Nanobody side chains at a mixed polar and hydrophobic site on a YhbY family protein

The chemical problem at this site is that greasy side chains sit right beside charged and polar ones, across helices and the adjoining loops. A binder has to cover the former without burying the latter unpartnered. The target is a YhbY family RNA-binding protein from the DPANN group, possibly just one domain of it, and the binder is a nanobody.

Target sequence: MNMKTEEIKKLKSRARLMEPIVRIGKNGLTDSAILQVKKMINKKKLVKVKFLRSFIESNDRKAAAKQLAEATNSELIDQVGFVAVLYKR

Starting nanobody: QVQLVESGGGLVQAGGSLRLSCAASGSISRFNQMGWYRQAPGKQREVVATSFSSGTTNYADSVKGRFTISRDNDKNTVDLQMNNLKPEDTADYYCRAADYRGIDKIKSYWGQGTQVTVSS

A model of the two together, with the target as the first chain:
């Protein structure tokens, strides 16, 4: 289901001050990293994930953010710089 | 139920190349991730290369620049091109498909393996 524009703006505003809960480095989207994000997003609903430079040197950050949303059954709210914001209703 | 069958293993001299192929009995597009893992005698199974449906890939440090993972959704295959092989690459190589959509777990499907032996 697609989220409405006003809902997305509120989520982006909430996320601005949040700290990343997971950092994705040279080992990439490992099972443990994905399970950690799934656990946190089910609990908090809105989470921030940071891609480290060692990861994005070899991977497209937008594709990785999209894949992370799919892998965690969540919605990609924002991808700016090296950060992805994920939300689960 | 998906079945995964590896092929392409064998004996090769150091510096040589092999291409492993993993054929799936069903559509690989249903899986979030496909990957190659390996296990040498007496060692734990380790990740070699992974490919997500989005095109995101990861490689173990020991194989970066030498190995390339590729997937073909039309043929339902995931290949591992192995160049500049070294004796330490000797192992059983396993194909894995992963479904990440479960709430608390990752569902994994494994092939039976193909052996790669690299002689010096």
């Amino acid at each position: 289901m697609n989220m409405k524009t006003e809902e997305i703006k509120k989520l982006k505003s909430r996320a601005r001050l949040m700290e990343p809960i997971v950092r994705i480095g040279k080992n990439g989207l490992t099972d443990s990293a994905i399970l950690q994000v799934k656990k946190m997003i089910n609990k908090k609903k809105l989470v921030k994930v940071k891609f480290l430079r060692s990861f994005i040197e070899s991977n497209d950050r937008k594709a990785a953010a999209k894949q992370l949303a799919e892998a965690t059954n969540s919605e990609l709210i924002d991808q700016v710089g090296f950060v992805a914001v994920l939300y689960k209703r | 139920q998906v079945q995964l069958v590896e092929s392409g293993g064998g004996l090769v001299q150091a510096g040589g190349s092999l291409r492993l192929s993993c054929a799936a009995s069903g559509s690989i597009s249903r899986f979030n991730q496909m990957g190659w893992y390996r296990q040498a005698p007496g060692k734990q199974r380790e990740v070699v290369a992974t490919s997500f449906s989005s095109g995101t890939t990861n490689y173990a440090d020991s194989v970066k620049g030498r190995f390339t993972i590729s997937r073909d959704n039309d043929k339902n295959t995931v290949d591992l091109q192995m160049n500049n092989l070294k004796p330490e690459d000797t192992a059983d190589y396993y194909c894995r498909a992963a479904d990440y959509r479960g709430i608390d777990k990752i569902k994994s499907y494994w092939g039976q393996g193909t052996q790669v032996t690299v002689s010096s």

The structures are computed, as is every verdict on whether a change helps, hurts or preserves binding; nothing is measured. Numbering runs sequentially along each chain, without an antibody scheme.

At the start, the nanobody's CDR2 meets the target around L29 and Q67, while CDR3 covers D31, I34, L35, K38 and A71. Framework residue D61 forms a salt bridge with target K26. Each design is made from the best design so far, initially this starting nanobody.

1. F52→P versus the best design so far: the predicted advantage goes to the existing design. In CDR2, F52 rests against target L29, I34 and Q67. Proline removes that broad ring and restricts the backbone, and either effect could matter. The variant cannot be placed reliably on the target, so its contacts are unknown.

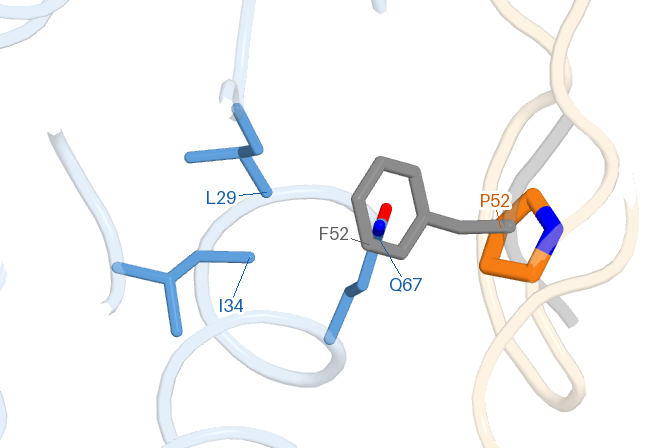
F52→P beside target L29, I34 and Q67, with the old side chain in gray, the new one in orange and target residues in blue. The close-ups each come from a single predicted structure, whose polar contacts are dashed; the text goes by what most predictions agree on, which may be fewer bonds.

2. The binder with Y100→D is a weaker predicted hit than the best design so far. This CDR3 tyrosine hydrogen-bonds to target D31, lies against I34 and A71, and bonds through its backbone to K38. Aspartate keeps only the K38 and A71 contacts, in a different binding orientation. A short acid is probably a poor match for a greasy patch bordered by another acid.

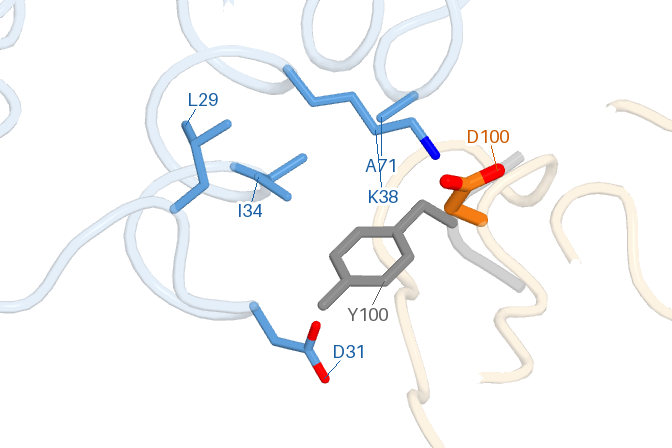
Y100→D with target L29, D31, I34, K38 and A71.

3. With R96→Y and Y100→F introduced, predicted affinity falls sharply. These CDR3 changes remove the charge that pairs with target D31 and the hydroxyl that hydrogen-bonds to it. No dependable model of the complex emerges. Losing both polar links to D31 is a plausible cause, but this design cannot apportion the blame.

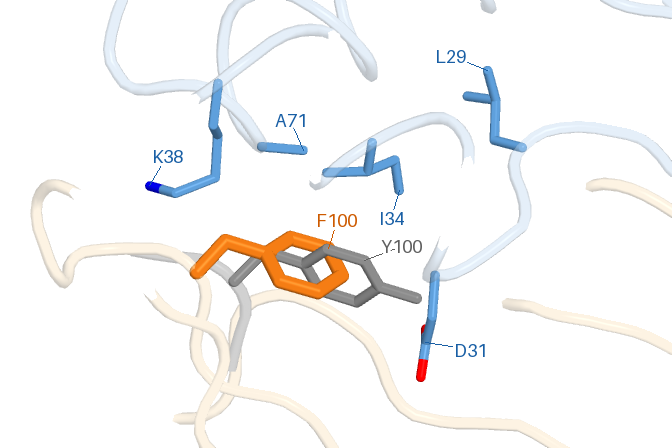
Y100→F with target L29, D31, I34, K38 and A71.

4. Against the best design so far, R96→F with R101→D likely loses on binding by a wide margin. The salt bridge from R96 to target D31 is again impossible, while R101, which only grazes target K38, has its charge reversed. The binding geometry is uncertain, and the effects of the two CDR3 changes cannot be separated.

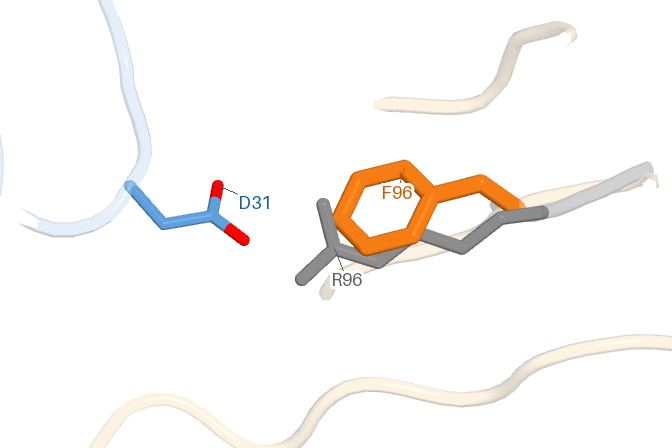
R96→F beside target D31.

5. The Y100→E variant's computed affinity is much lower than that of the best design so far. Glutamate replaces the ring covering target I34 and A71 with a carboxylate that could repel D31. That echoes the aspartate result, though without a trustworthy structure I can't say why the longer acid fares worse.

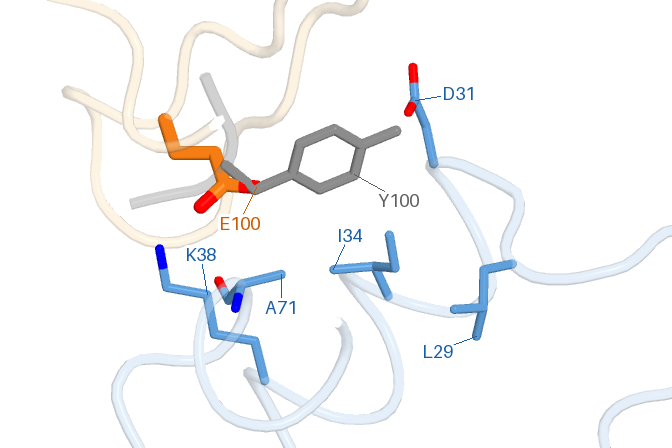
Y100→E among target L29, D31, I34, K38 and A71.

6. G102→R versus the best design so far: the prediction favors keeping glycine. This CDR3 residue hydrogen-bonds to target K38 through its backbone, and the variant has no well-defined placement. Arginine may disturb a loop shape that glycine permits, or bring positive charge too near the lysine.

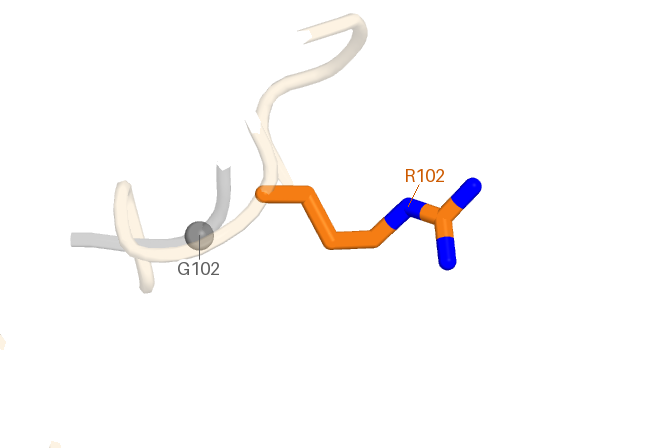
G102→R, with no target residue close enough to be drawn.

7. The binder with F52→Y is predicted to be a comparable hit to the best design so far. Tyrosine still touches target L29 and Q67, and its hydroxyl can supply the new hydrogen bond to the L29 backbone, but the I34 contact goes. This looks like an even trade, and F52 stays.

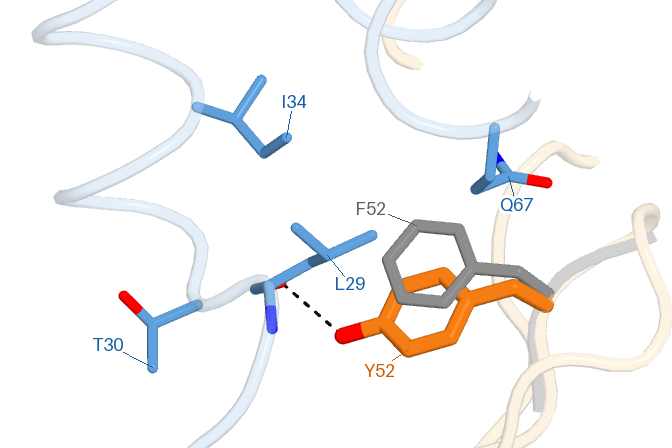
F52→Y with target L29, T30, I34 and Q67.

8. With S54→T and T56→K introduced, modelled affinity drops. In CDR2, S54 hydrogen-bonds to target Q67 and the A63 backbone, and T56 leans on target F55. The variant's position is unresolved. Threonine's extra methyl could crowd the helix, or lysine could sit badly beside the aromatic ring, but neither change is tested alone.

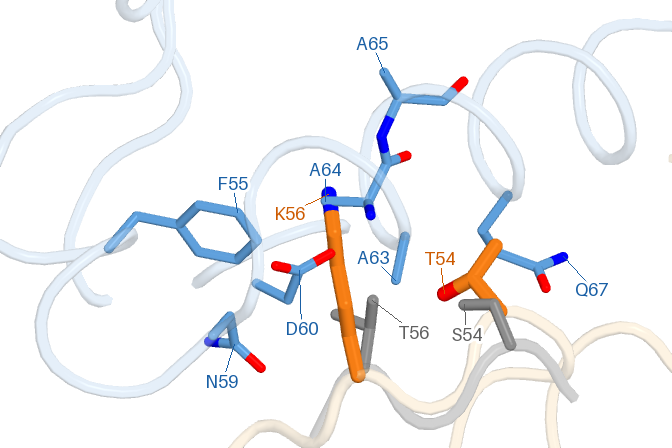
S54→T and T56→K laid onto the earlier design's pose, near target F55, N59, A63 and Q67.

9. Against the best design so far, R96→G likely loses heavily on binding. Glycine deletes the side chain that pairs with target D31, and no credible complex results. As a lone change, it shows that position 96 matters in its own right. The lost salt bridge is the obvious suspect, although glycine may also loosen the base of CDR3.

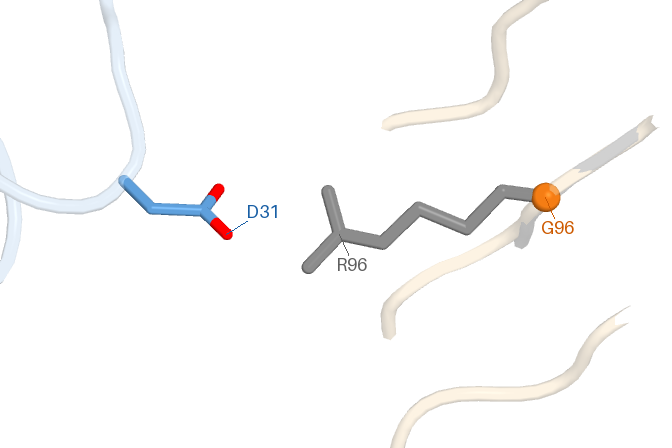
R96→G laid onto the earlier design's pose, beside target D31.

10. The variant with F52→D and I103→T has a lower predicted affinity than the best design so far. Aspartate puts a charge where the ring meets target L29, I34 and Q67, whereas I103 in CDR3 merely brushes target K38 and N42. I suspect position 52, but the changes come together and the new contacts cannot be read reliably.

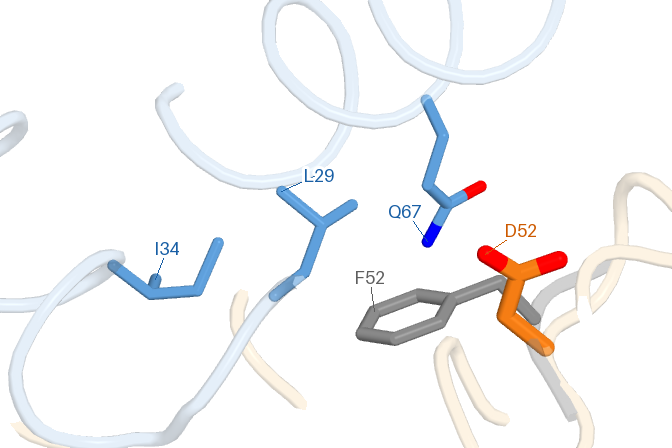
F52→D near target L29, I34 and Q67.

11. F52→H versus the best design so far: the computed edge is with phenylalanine. The histidine variant finds no convincing fit on the target. Since tyrosine is tolerated, the surface around target L29, I34 and Q67 seems to want a larger, greasier ring than histidine offers.

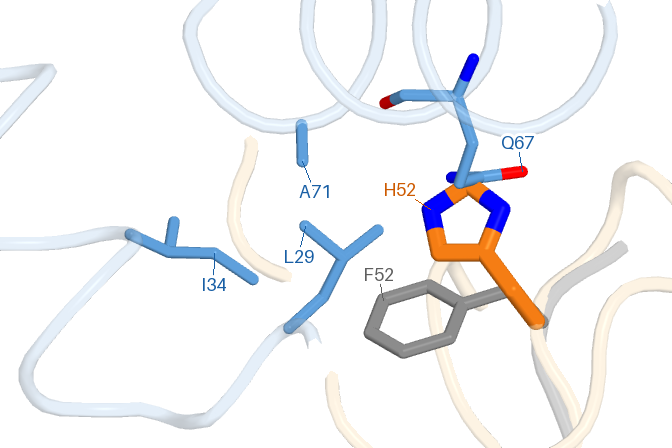
F52→H laid onto the earlier design's pose, with target L29, I34, Q67 and A71.

12. The binder with Y100→N is expected to bind about as well as the best design so far. Asparagine gives up target D31 and I34, keeps K38 and A71, and adds hydrogen bonds to N73 and the A71 backbone. The nanobody shifts: F52 leaves target L29 and I34 and S53 loses a bond to Q67, while T56 gains one to Q67, binder K64 bonds to the target S58 backbone, and I103 settles against target N42. Apparently a neutral amide can find compensation that the acids cannot. The change is not kept.

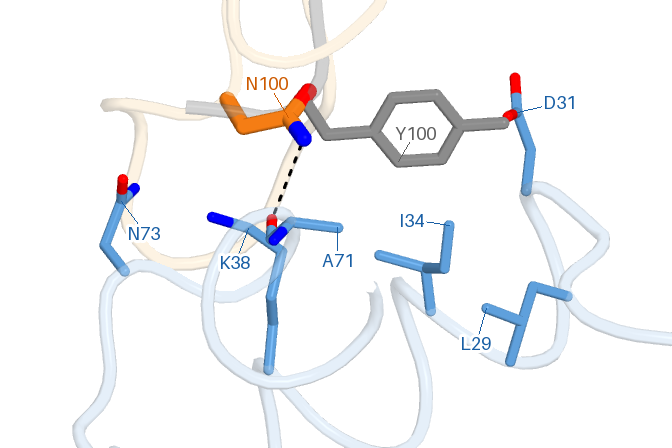
Y100→N with target D31, I34, K38, A71 and N73.

13. With N58→Q introduced, predicted affinity holds steady. This CDR2 residue sits against target G28, and the longer glutamine also reaches L29 and hydrogen-bonds to its backbone. Binder D104 gains a bond to target N42, but T57 loses its backbone bond to target N59. The gains and loss appear to cancel, so N58 remains.

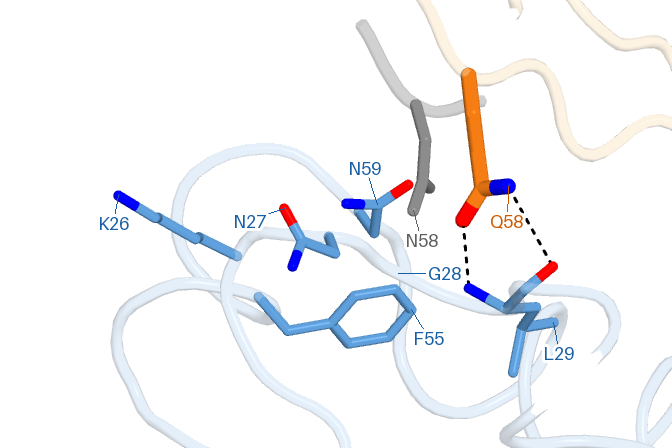
N58→Q beside target K26, N27, G28, L29, F55 and N59.

14. Against the best design so far, F52→L with S54→W likely loses badly on binding. Leucine removes the flat ring from target L29, I34 and Q67, while tryptophan puts a very bulky group where serine bonds to A63 and Q67. Poorer coverage, crowding or both could be responsible; the modelled complex is too uncertain to tell.

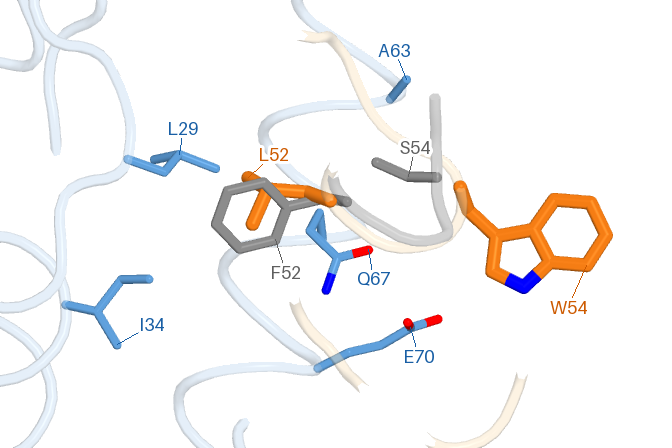
F52→L and S54→W laid onto the earlier design's pose, with target L29, I34, A63, Q67 and E70.

15. The variant with S54→L and Y100→F has a higher predicted affinity than the best design so far. L54 gives up serine's side-chain hydrogen bonds but lies along target K66 and Q67, keeping its backbone bond to Q67. F100 loses the hydrogen bond to target D31, yet touches D31, I34 and A71 and still bonds to K38. Binder T56 also gains contact with target L29. Nonpolar contact may repay the lost bonds, especially with R96 still serving D31, though neither change can take the credit alone. Both are carried forward.

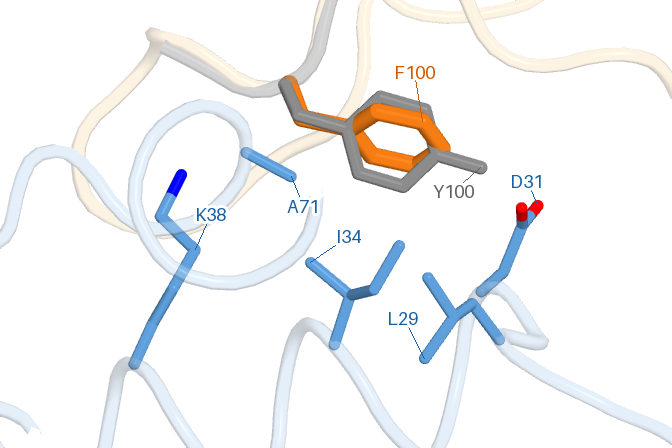
Y100→F against target L29, D31, I34, K38 and A71.

16. R96→Y versus the best design so far, now carrying L54 and F100: arginine has the predicted advantage. Tyrosine still reaches target D31, but with a hydrogen bond instead of a salt bridge. New bonds from binder N58 to the target L29 backbone and from the F100 backbone to target N73 don't make up the difference. Together with the other losses at 96, this suggests that the positive charge itself matters.

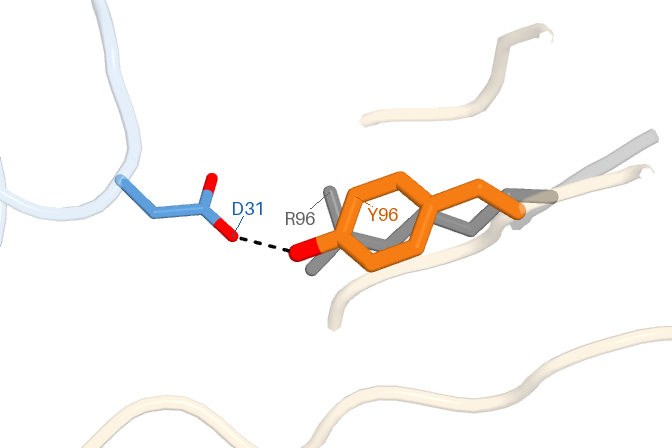
R96→Y next to target D31.

17. The binder with I103→Q is a stronger predicted hit than the best design so far. Both side chains only skim target K38 and N42, so direct contacts don't explain the gain. Elsewhere, binder N58 gains a hydrogen bond to the target N27 backbone, and R101 comes to rest on target N73. A polar residue may simply suit this peripheral spot better. Q103 is carried forward.

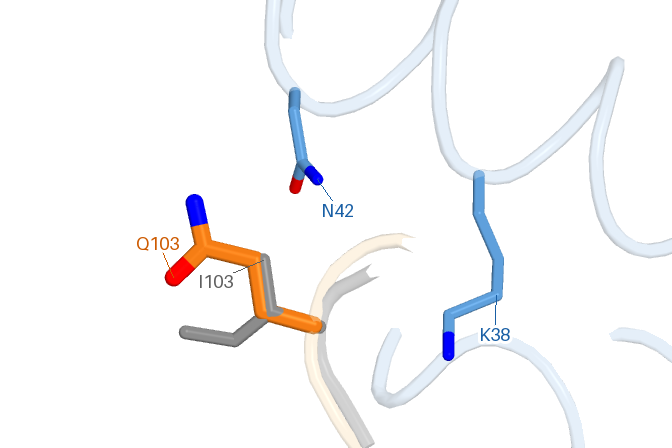
I103→Q near target K38 and N42.

18. With F100→R introduced, computed affinity falls. Arginine keeps target K38 and A71 and adds a salt bridge to E70, plus hydrogen bonds to N73 and the E70 backbone, but it abandons D31 and I34. Other contacts reshuffle: binder N58 trades target N27 for L29, and R101 loses its backbone bond to target N73. The new polar links probably don't repay uncovering the greasy patch and bringing a charge into the interface. F100 stays.

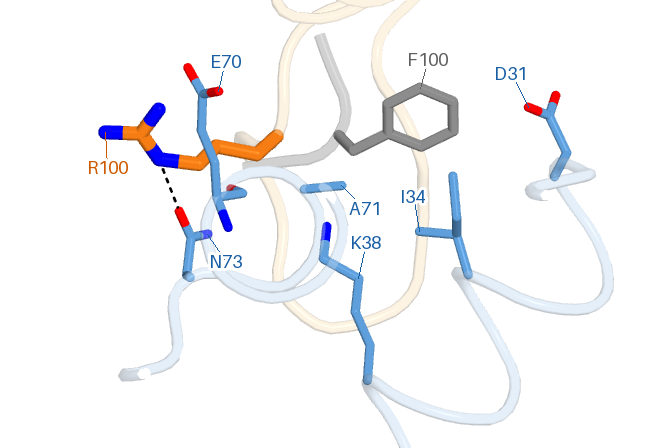
F100→R with target D31, I34, K38, E70, A71 and N73.

19. Against the best design so far, Q103→E likely ties on binding. Glutamate stays at the fringe of target K38 without forming a salt bridge, and loses the faint contact with N42. Binder D61 sits more snugly against target K26. The added negative charge seems to buy nothing, so Q103 is retained.

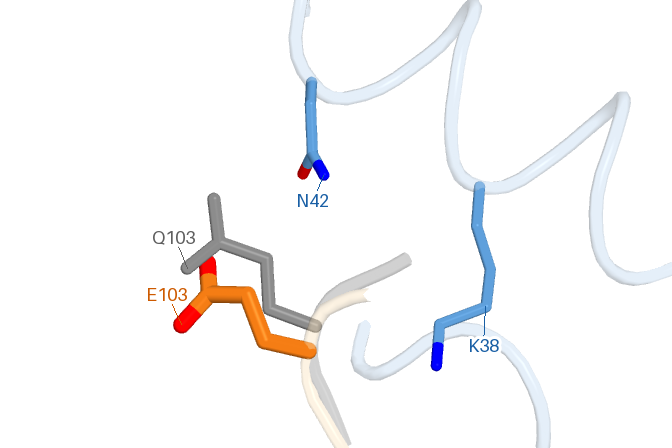
Q103→E near target K38 and N42.

The best design overall is number 17, combining S54→L, Y100→F and I103→Q. It is predicted to bind far better than the starting nanobody, with moderate confidence in the modelled interface.

Final nanobody: QVQLVESGGGLVQAGGSLRLSCAASGSISRFNQMGWYRQAPGKQREVVATSFSLGTTNYADSVKGRFTISRDNDKNTVDLQMNNLKPEDTADYYCRAADFRGQDKIKSYWGQGTQVTVSS

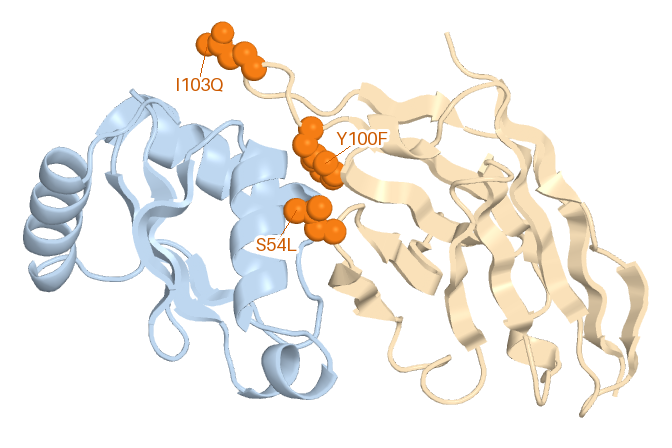
The whole final complex, with the target in pale blue, the binder in pale orange and the side chains that differ from the start as orange spheres.

So what does this target want? The predictions favor arginine at binder position 96, paired with target D31, and phenylalanine or tyrosine at 52, against target L29 and Q67. Position 100 does best uncharged: phenylalanine covers target I34 and A71 in the final design, while tyrosine and asparagine are comparable in the starting one. Leucine at 54 lies along target K66 and Q67, though its benefit is seen only together with F100. At the rim, 103 favors glutamine or glutamate, and 58 accepts either asparagine or glutamine.

The final model also keeps binder S53 bonded to target Q67 and E70, D61 paired with target K26, and I106 against target D31 and L35, though none of these is tested by a change. The predictions argue against replacing R96, putting proline or histidine at 52, placing either charge at 100, or swapping G102 for arginine. Extra hydrogen bonds alone are no reason to expect tighter binding here, particularly when they cost coverage of the hydrophobic surface.